The target is a GIN domain-containing protein from Acinetobacter junii.

Target sequence: GYYLSMILFCMLAAGNINLSGRIKNVDAKLSGTGTINLKNLICDIATLKLSGVGTIKSHVIESVTAKVSGVGDIKIYGNPIERNVSKSGLGKIKFK

Starting binder: DDENPILTWEFDGQKFVFVFKPPDSEDSGDIIFKYEREDNLLKITVYDKKDGNELVILFFIRKN

In silico complex, binder last:
Amino acid sequence: GYYLSMILFCMLAAGNINLSGRIKNVDAKLSGTGTINLKNLICDIATLKLSGVGTIKSHVIESVTAKVSGVGDIKIYGNPIERNVSKSGLGKIKFK
Amino acid sequence: DDENPILTWEFDGQKFVFVFKPPDSEDSGDIIFKYEREDNLLKITVYDKKDGNELVILFFIRKN
């Protein structure tokens, strides 16, 4: 079996999650308070939205769309080729 | 003791490891993991038993 056919939707309202593996698509939303740590979950394509308070970490190798409207940081590993970022407020989107 | 629980599974040959650390709060209750699996879908929900609030929702979807 190939990992290329799977999509993760991840929603965090409170707490801290760490998820590892290999997947094609990730859609991650932090609407509450905490950390979504997907640094060890390597994906091809990611959509990341931080509307709450905290940190999203993601390892993305092809394409990322990242939006910060809350407080905190989105940290993107993997040096993806395609980058679509936006922020409103004091949060930051950082490529590692 | 003080280690966070580790949930592992395989879905369509892909191995996943999930760790959840609850919010640091004196009024937090027990944390409940709910696992629902169908052919093309795995849903993991983590919620606070005290008030029923959903803390984490994960959907893993196989695209055919």

All structures and binding effects described here come from computation rather than measurement.

## Step 1

The swaps are F18M, F20Y, I57G and F60Y. Binder F18 and F20 share target I17, I57 pairs with target M11, and F60 covers target M6, L8, L19 and I23. When the set is modeled, the complex is strongly destabilized, so the start remains the working design. M18 keeps its partners, but Y20 leaves target I17, G57 loses its backbone hydrogen bond, and Y60 shifts to target F9. Disrupted strand pairing and lost nonpolar burial probably contribute.

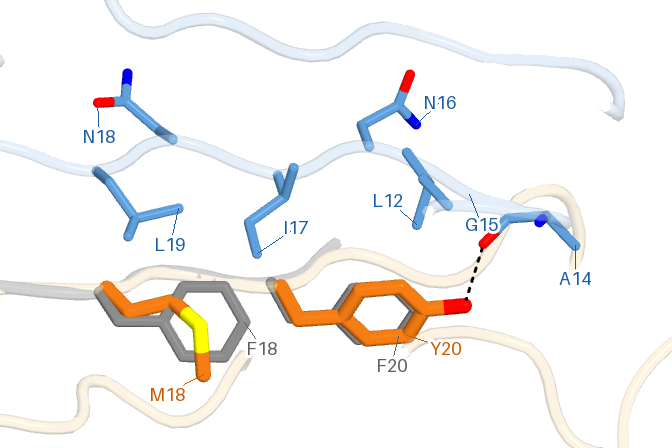
F20Y and F18M near target A14, I17 and L19, with old side chains gray, new ones orange and target residues blue. In every panel, a dashed line is a polar contact in that particular model; the discussion ignores those that don't recur across predictions.

## Step 2

K15E, K21R, P23Q and L58F alter binder residues that meet target S20 and G21 (faintly), N16, A14 and G15, and L8 and C10, respectively. Together they appear highly detrimental to predicted binding. F58 keeps its partners, but binder F16 loses target I23 and F60 loses target M6, perhaps because the larger ring crowds the core.

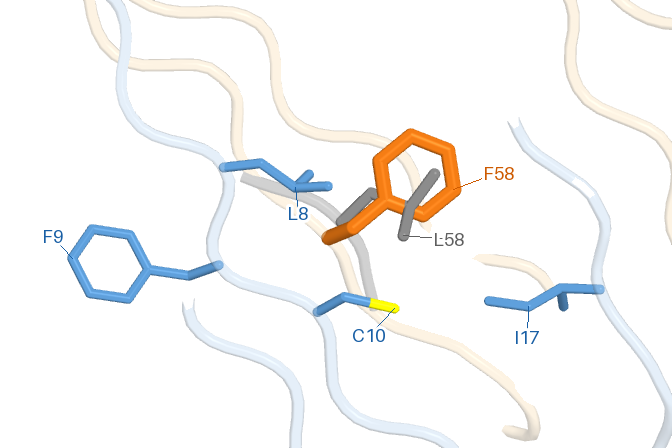
L58F beside target L8 and C10.

## Step 3

This step combines F11L, K15A, P22N and V56I. Binder F11 rests on target M6 and V56 on target I17, while K15 and P22 are peripheral. Predicted affinity sinks far below the working design's. I56 adds target L12, but binder F20 loses target I17 and F60 loses target L19, suggesting a poorer nonpolar fit.

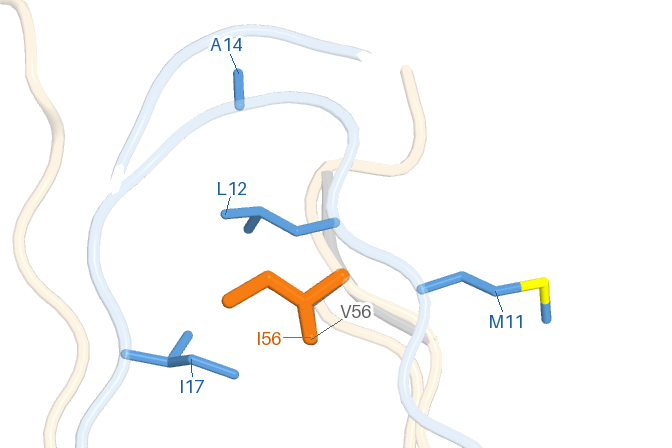
V56I near target L12 and I17.

## Step 4

The swaps are K15L, K21H, I57L and K63Y. Binder K15 makes little contact, while K21, I57 and K63 form backbone hydrogen bonds with target N16, M11 and S5. The variant is predicted to be an equivalent binder and is not kept. Those bonds survive, which may explain the tolerance. Y63 also reaches target M6, I7 and N25, without net benefit.

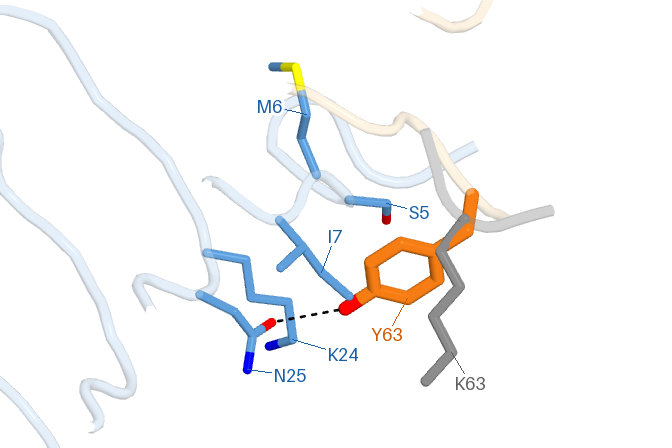
K63Y near target S5, I7 and N25.

## Step 5

Q14I, L55F, V56T and L58I come together. Binder Q14 grazes target R22, L55 pairs with target A13 and A14, V56 contacts target I17, and L58 meets target L8 and C10. In the model, the complex is severely destabilized. No reliable bound arrangement emerges, so contacts cannot identify the cause.

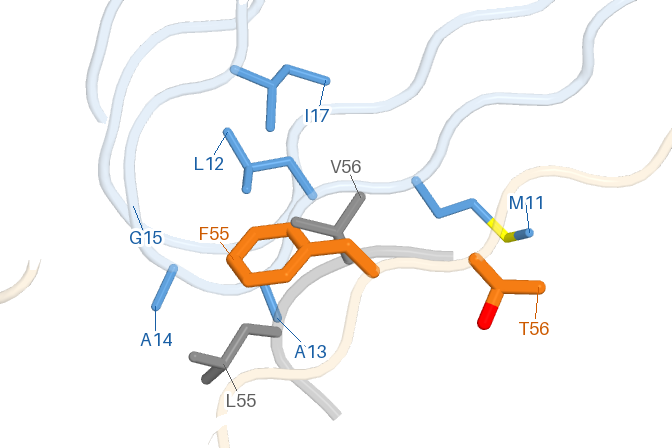
L55F and V56T near target A13, A14 and I17, with the variant laid onto the earlier design's pose.

## Step 6

D12G removes a binder loop side chain that only brushes target Y2. It appears inconsequential for predicted binding and is not retained. Binder R62 gains target M6 while F60 loses target M6 and L19, so some contacts can evidently shift at little cost.

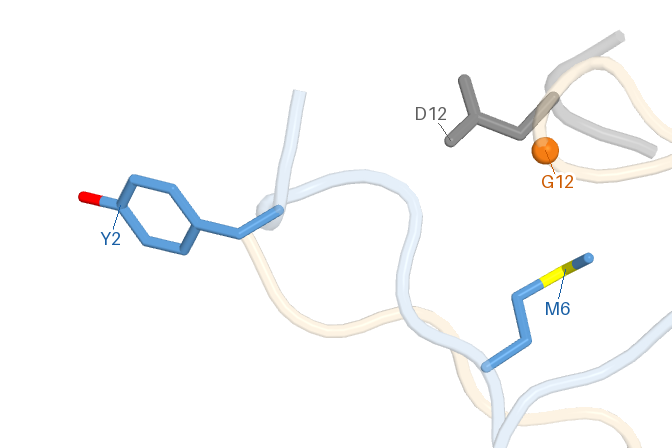
D12G near target Y2 and M6.

## Step 7

V19I enlarges a binder residue whose backbone bonds to target N18. Predicted affinity stays level with the working design, which is unchanged. The bond persists, and isoleucine, like valine, is branched and suits a strand.

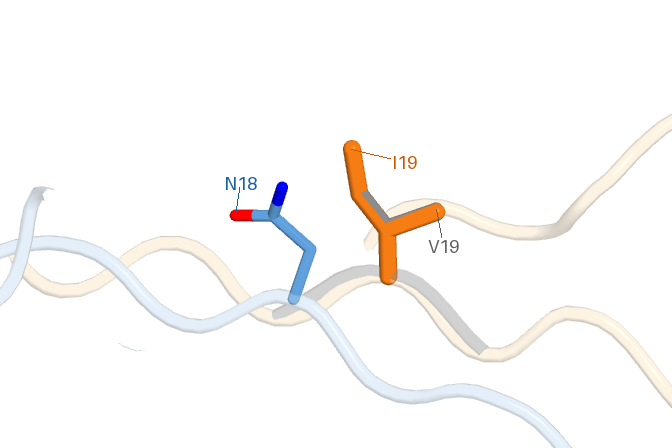
V19I beside target N18.

## Step 8

The swaps are F20M, K21Q, P22E and I61F. The first three binder positions lie along target G15 to I17, while I61 pairs with target I7 and touches target F9. The variant is predicted to be a far weaker binder. Its placement is uncertain, and with both pairing strands altered, no single cause can be assigned.

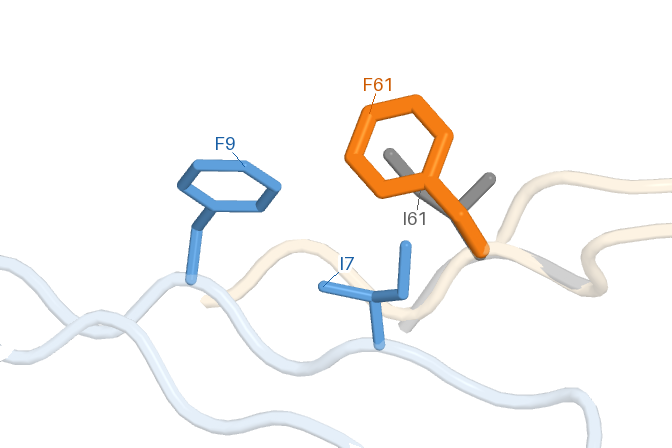
I61F near target I7 and F9.

## Step 9

F11L, Q14P, L55F and R62K replace binder residues near target M6, R22, A13 and A14, and S5 and M6, respectively. Modeling them greatly destabilizes the complex and yields no dependable docking. Proline lacks a backbone amide hydrogen and may distort the binder strand at position 14, though F11L and L55F have also appeared in unfavorable sets.

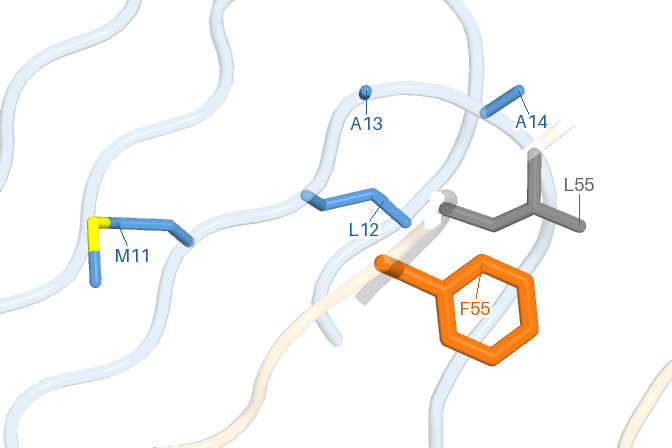
L55F near target A13 and A14, with the variant laid onto the earlier design's pose.

## Step 10

This step makes K15R, V17I, V56A and F59P. Binder K15 is peripheral, V17 pairs with target S20, V56 touches target I17, and F59 pairs with target F9 while contacting F9 and M11 there. The set appears very harmful to predicted binding, and no trustworthy complex forms. Proline is the likeliest cause, since it cannot donate a backbone hydrogen bond within the paired strand.

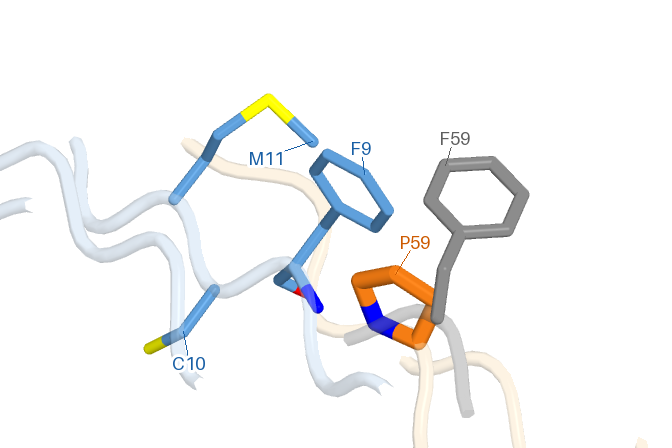
F59P near target F9 and M11, with the variant laid onto the earlier design's pose.

## Step 11

The swaps are D30N, V56A, F59A and R62L. Binder D30 has no stable target partner, V56 meets target I17, F59 lies against target F9 and M11, and R62 skims target S5 and M6. Predicted affinity rises above the working design's, and all four swaps are carried forward.

A56 still reaches target I17. A59 keeps the backbone bond to target F9, suggesting that pairing matters more here than the ring. L62 settles against target M6, a plausible hydrophobic gain, although no swap is isolated.

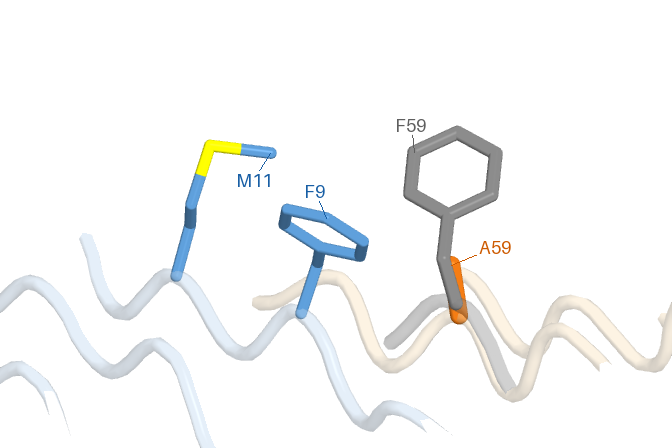
F59A beside target F9 and M11.

## Step 12

K63L replaces a binder lysine that pairs with target S5 and now touches target I7. The variant is predicted to be a stronger binder and becomes the working design. L63 extends backbone pairing to target L4, and binder L62 gains target Y3. An uncharged, compact side chain beside target I7 probably helps secure this end of the strand.

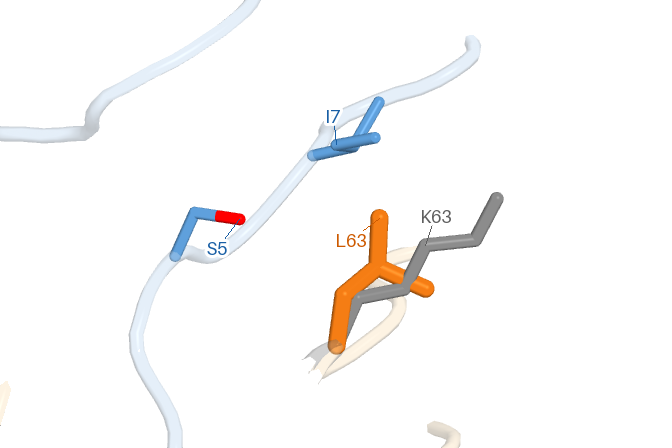
K63L beside target S5 and I7.

## Step 13

The swaps are F11W, I57L, L58A and A59R. Binder F11 touches target M6, I57 and A59 pair with target M11 and F9, and L58 contacts target L8, C10 and L19. When the set is modeled, the complex is destabilized. Backbone pairing holds, but A58 scarcely reaches the target and L57 loses side-chain contact with target M11. Since I57L was tolerated in step 4, a cavity at position 58 is a more plausible contributor.

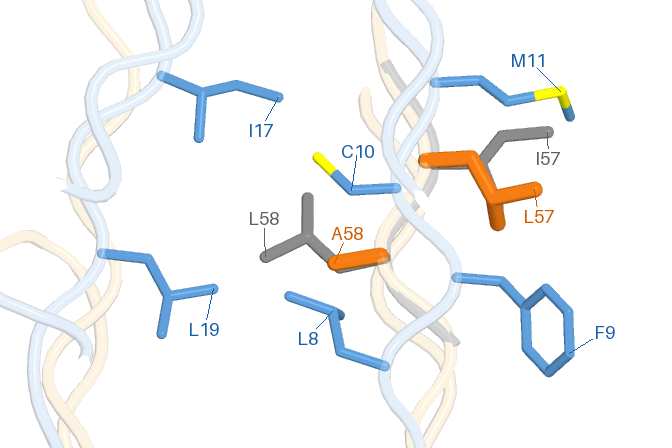
L58A and I57L near target L8, C10, M11 and L19.

## Step 14

P23S changes a binder loop residue resting against target A14 and G15. It appears neutral for predicted binding and is not adopted. Serine hydrogen-bonds to the backbone of target G15, perhaps offsetting the lost packing.

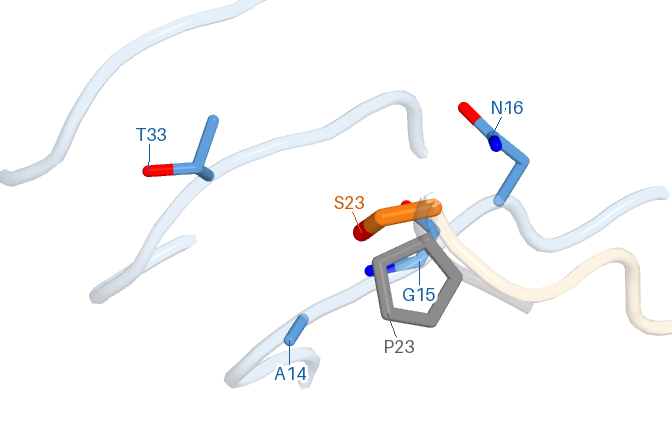
P23S near target A14 and G15.

## Step 15

F18W, D39N, I57D and L63F are combined. Binder F18 touches target I17, D39 grazes target Y3, I57 lies against target M11, and L63 pairs with target L4 and S5. Predicted affinity falls far below the working design's. D57 puts a charge beside target M11 and loses its packing, F63 drops the bond to target L4, and binder F16 loses target L19 and I23. Any of these could contribute.

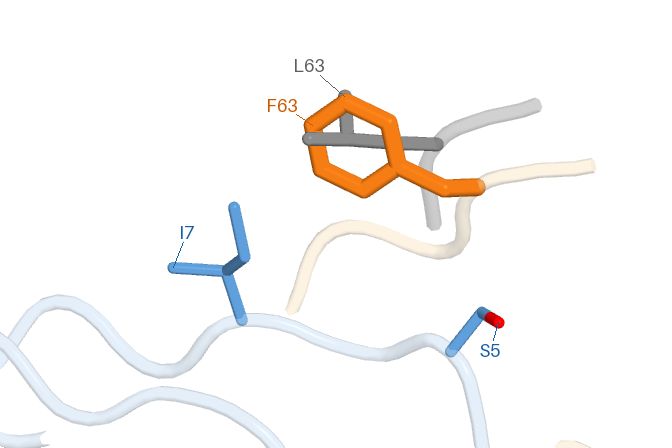
L63F beside target S5 and I7.

## Step 16

The swaps are V19S, F20Y, F60L and L62R. Binder V19 pairs with target N18, F20 covers target G15 to I17, F60 meets target L8, L19 and I23, and L62 touches target Y3 and M6. The variant is predicted to be a weaker binder. Y20 again leaves target I17, bonding to the target backbone at A14. L60 retains only target L8, and R62 loses target Y3. Reduced hydrophobic coverage is the likely cost.

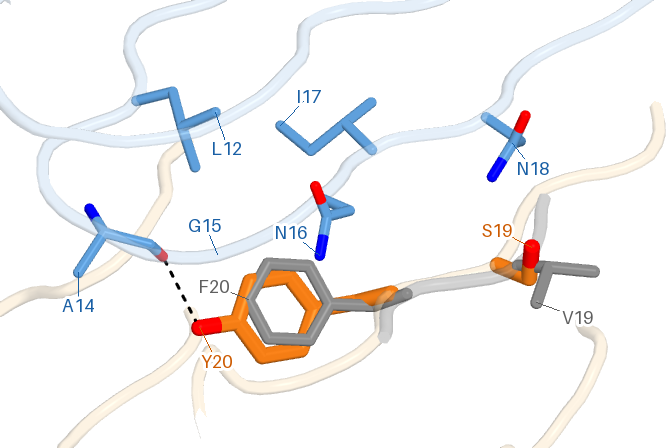
F20Y and V19S near target A14, I17 and N18.

## Step 17

E38T alters a binder strand residue with no persistent target contact. When it is modeled, the complex is essentially unaffected, and the swap is not kept. Threonine likewise finds no partner, consistent with a position outside the interface.

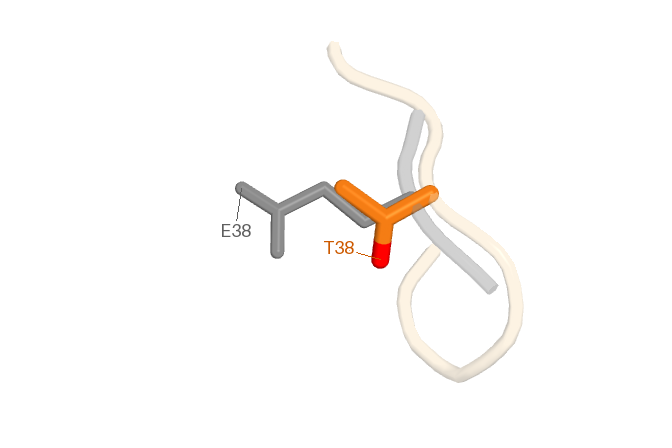
E38T, with no target residue close enough to be drawn.

## What the target favors

The best design is that of step 12, carrying D30N, V56A, F59A, R62L and K63L. It is predicted to bind far better than the start, with a confidently modeled interface.

Final binder: DDENPILTWEFDGQKFVFVFKPPDSEDSGNIIFKYEREDNLLKITVYDKKDGNELAILAFILLN

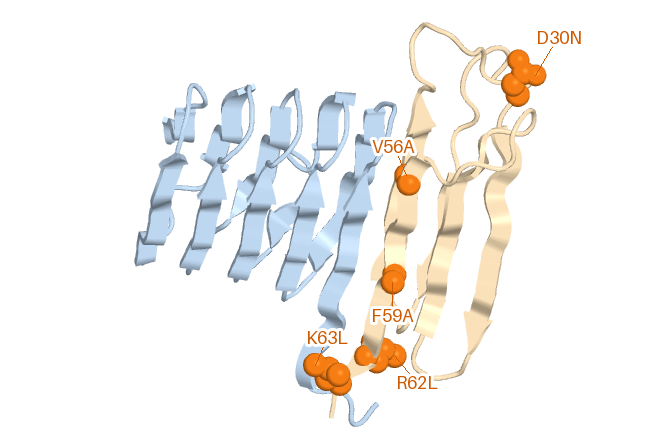
The final complex, with the target pale blue, the binder pale orange and side chains that differ from the start as orange spheres.

The predictions favor two binder strands that pair with the target backbone: positions 17, 19 and 21 along target S20 to N16, and positions 55 to 63 along target A14 to L4. Side chains can vary at some pairing positions, with valine or isoleucine at 19, isoleucine or leucine at 57, and alanine at 59.

Between these strands, the predictions favor hydrophobic coverage of target M6, L8, I17, L19 and I23, supplied by binder W9 and F11, phenylalanines at 16, 18, 20 and 60, and leucine at 58. Leucines at 62 and 63 suit the strand end near target Y3, M6 and I7, with the clearest evidence for position 63.

The predictions disfavor proline within the pairing strands, glycine or aspartate at 57, tyrosine at 20, and replacing L58 or F60. These cautions are inferences, because each of those swaps was tested only alongside others.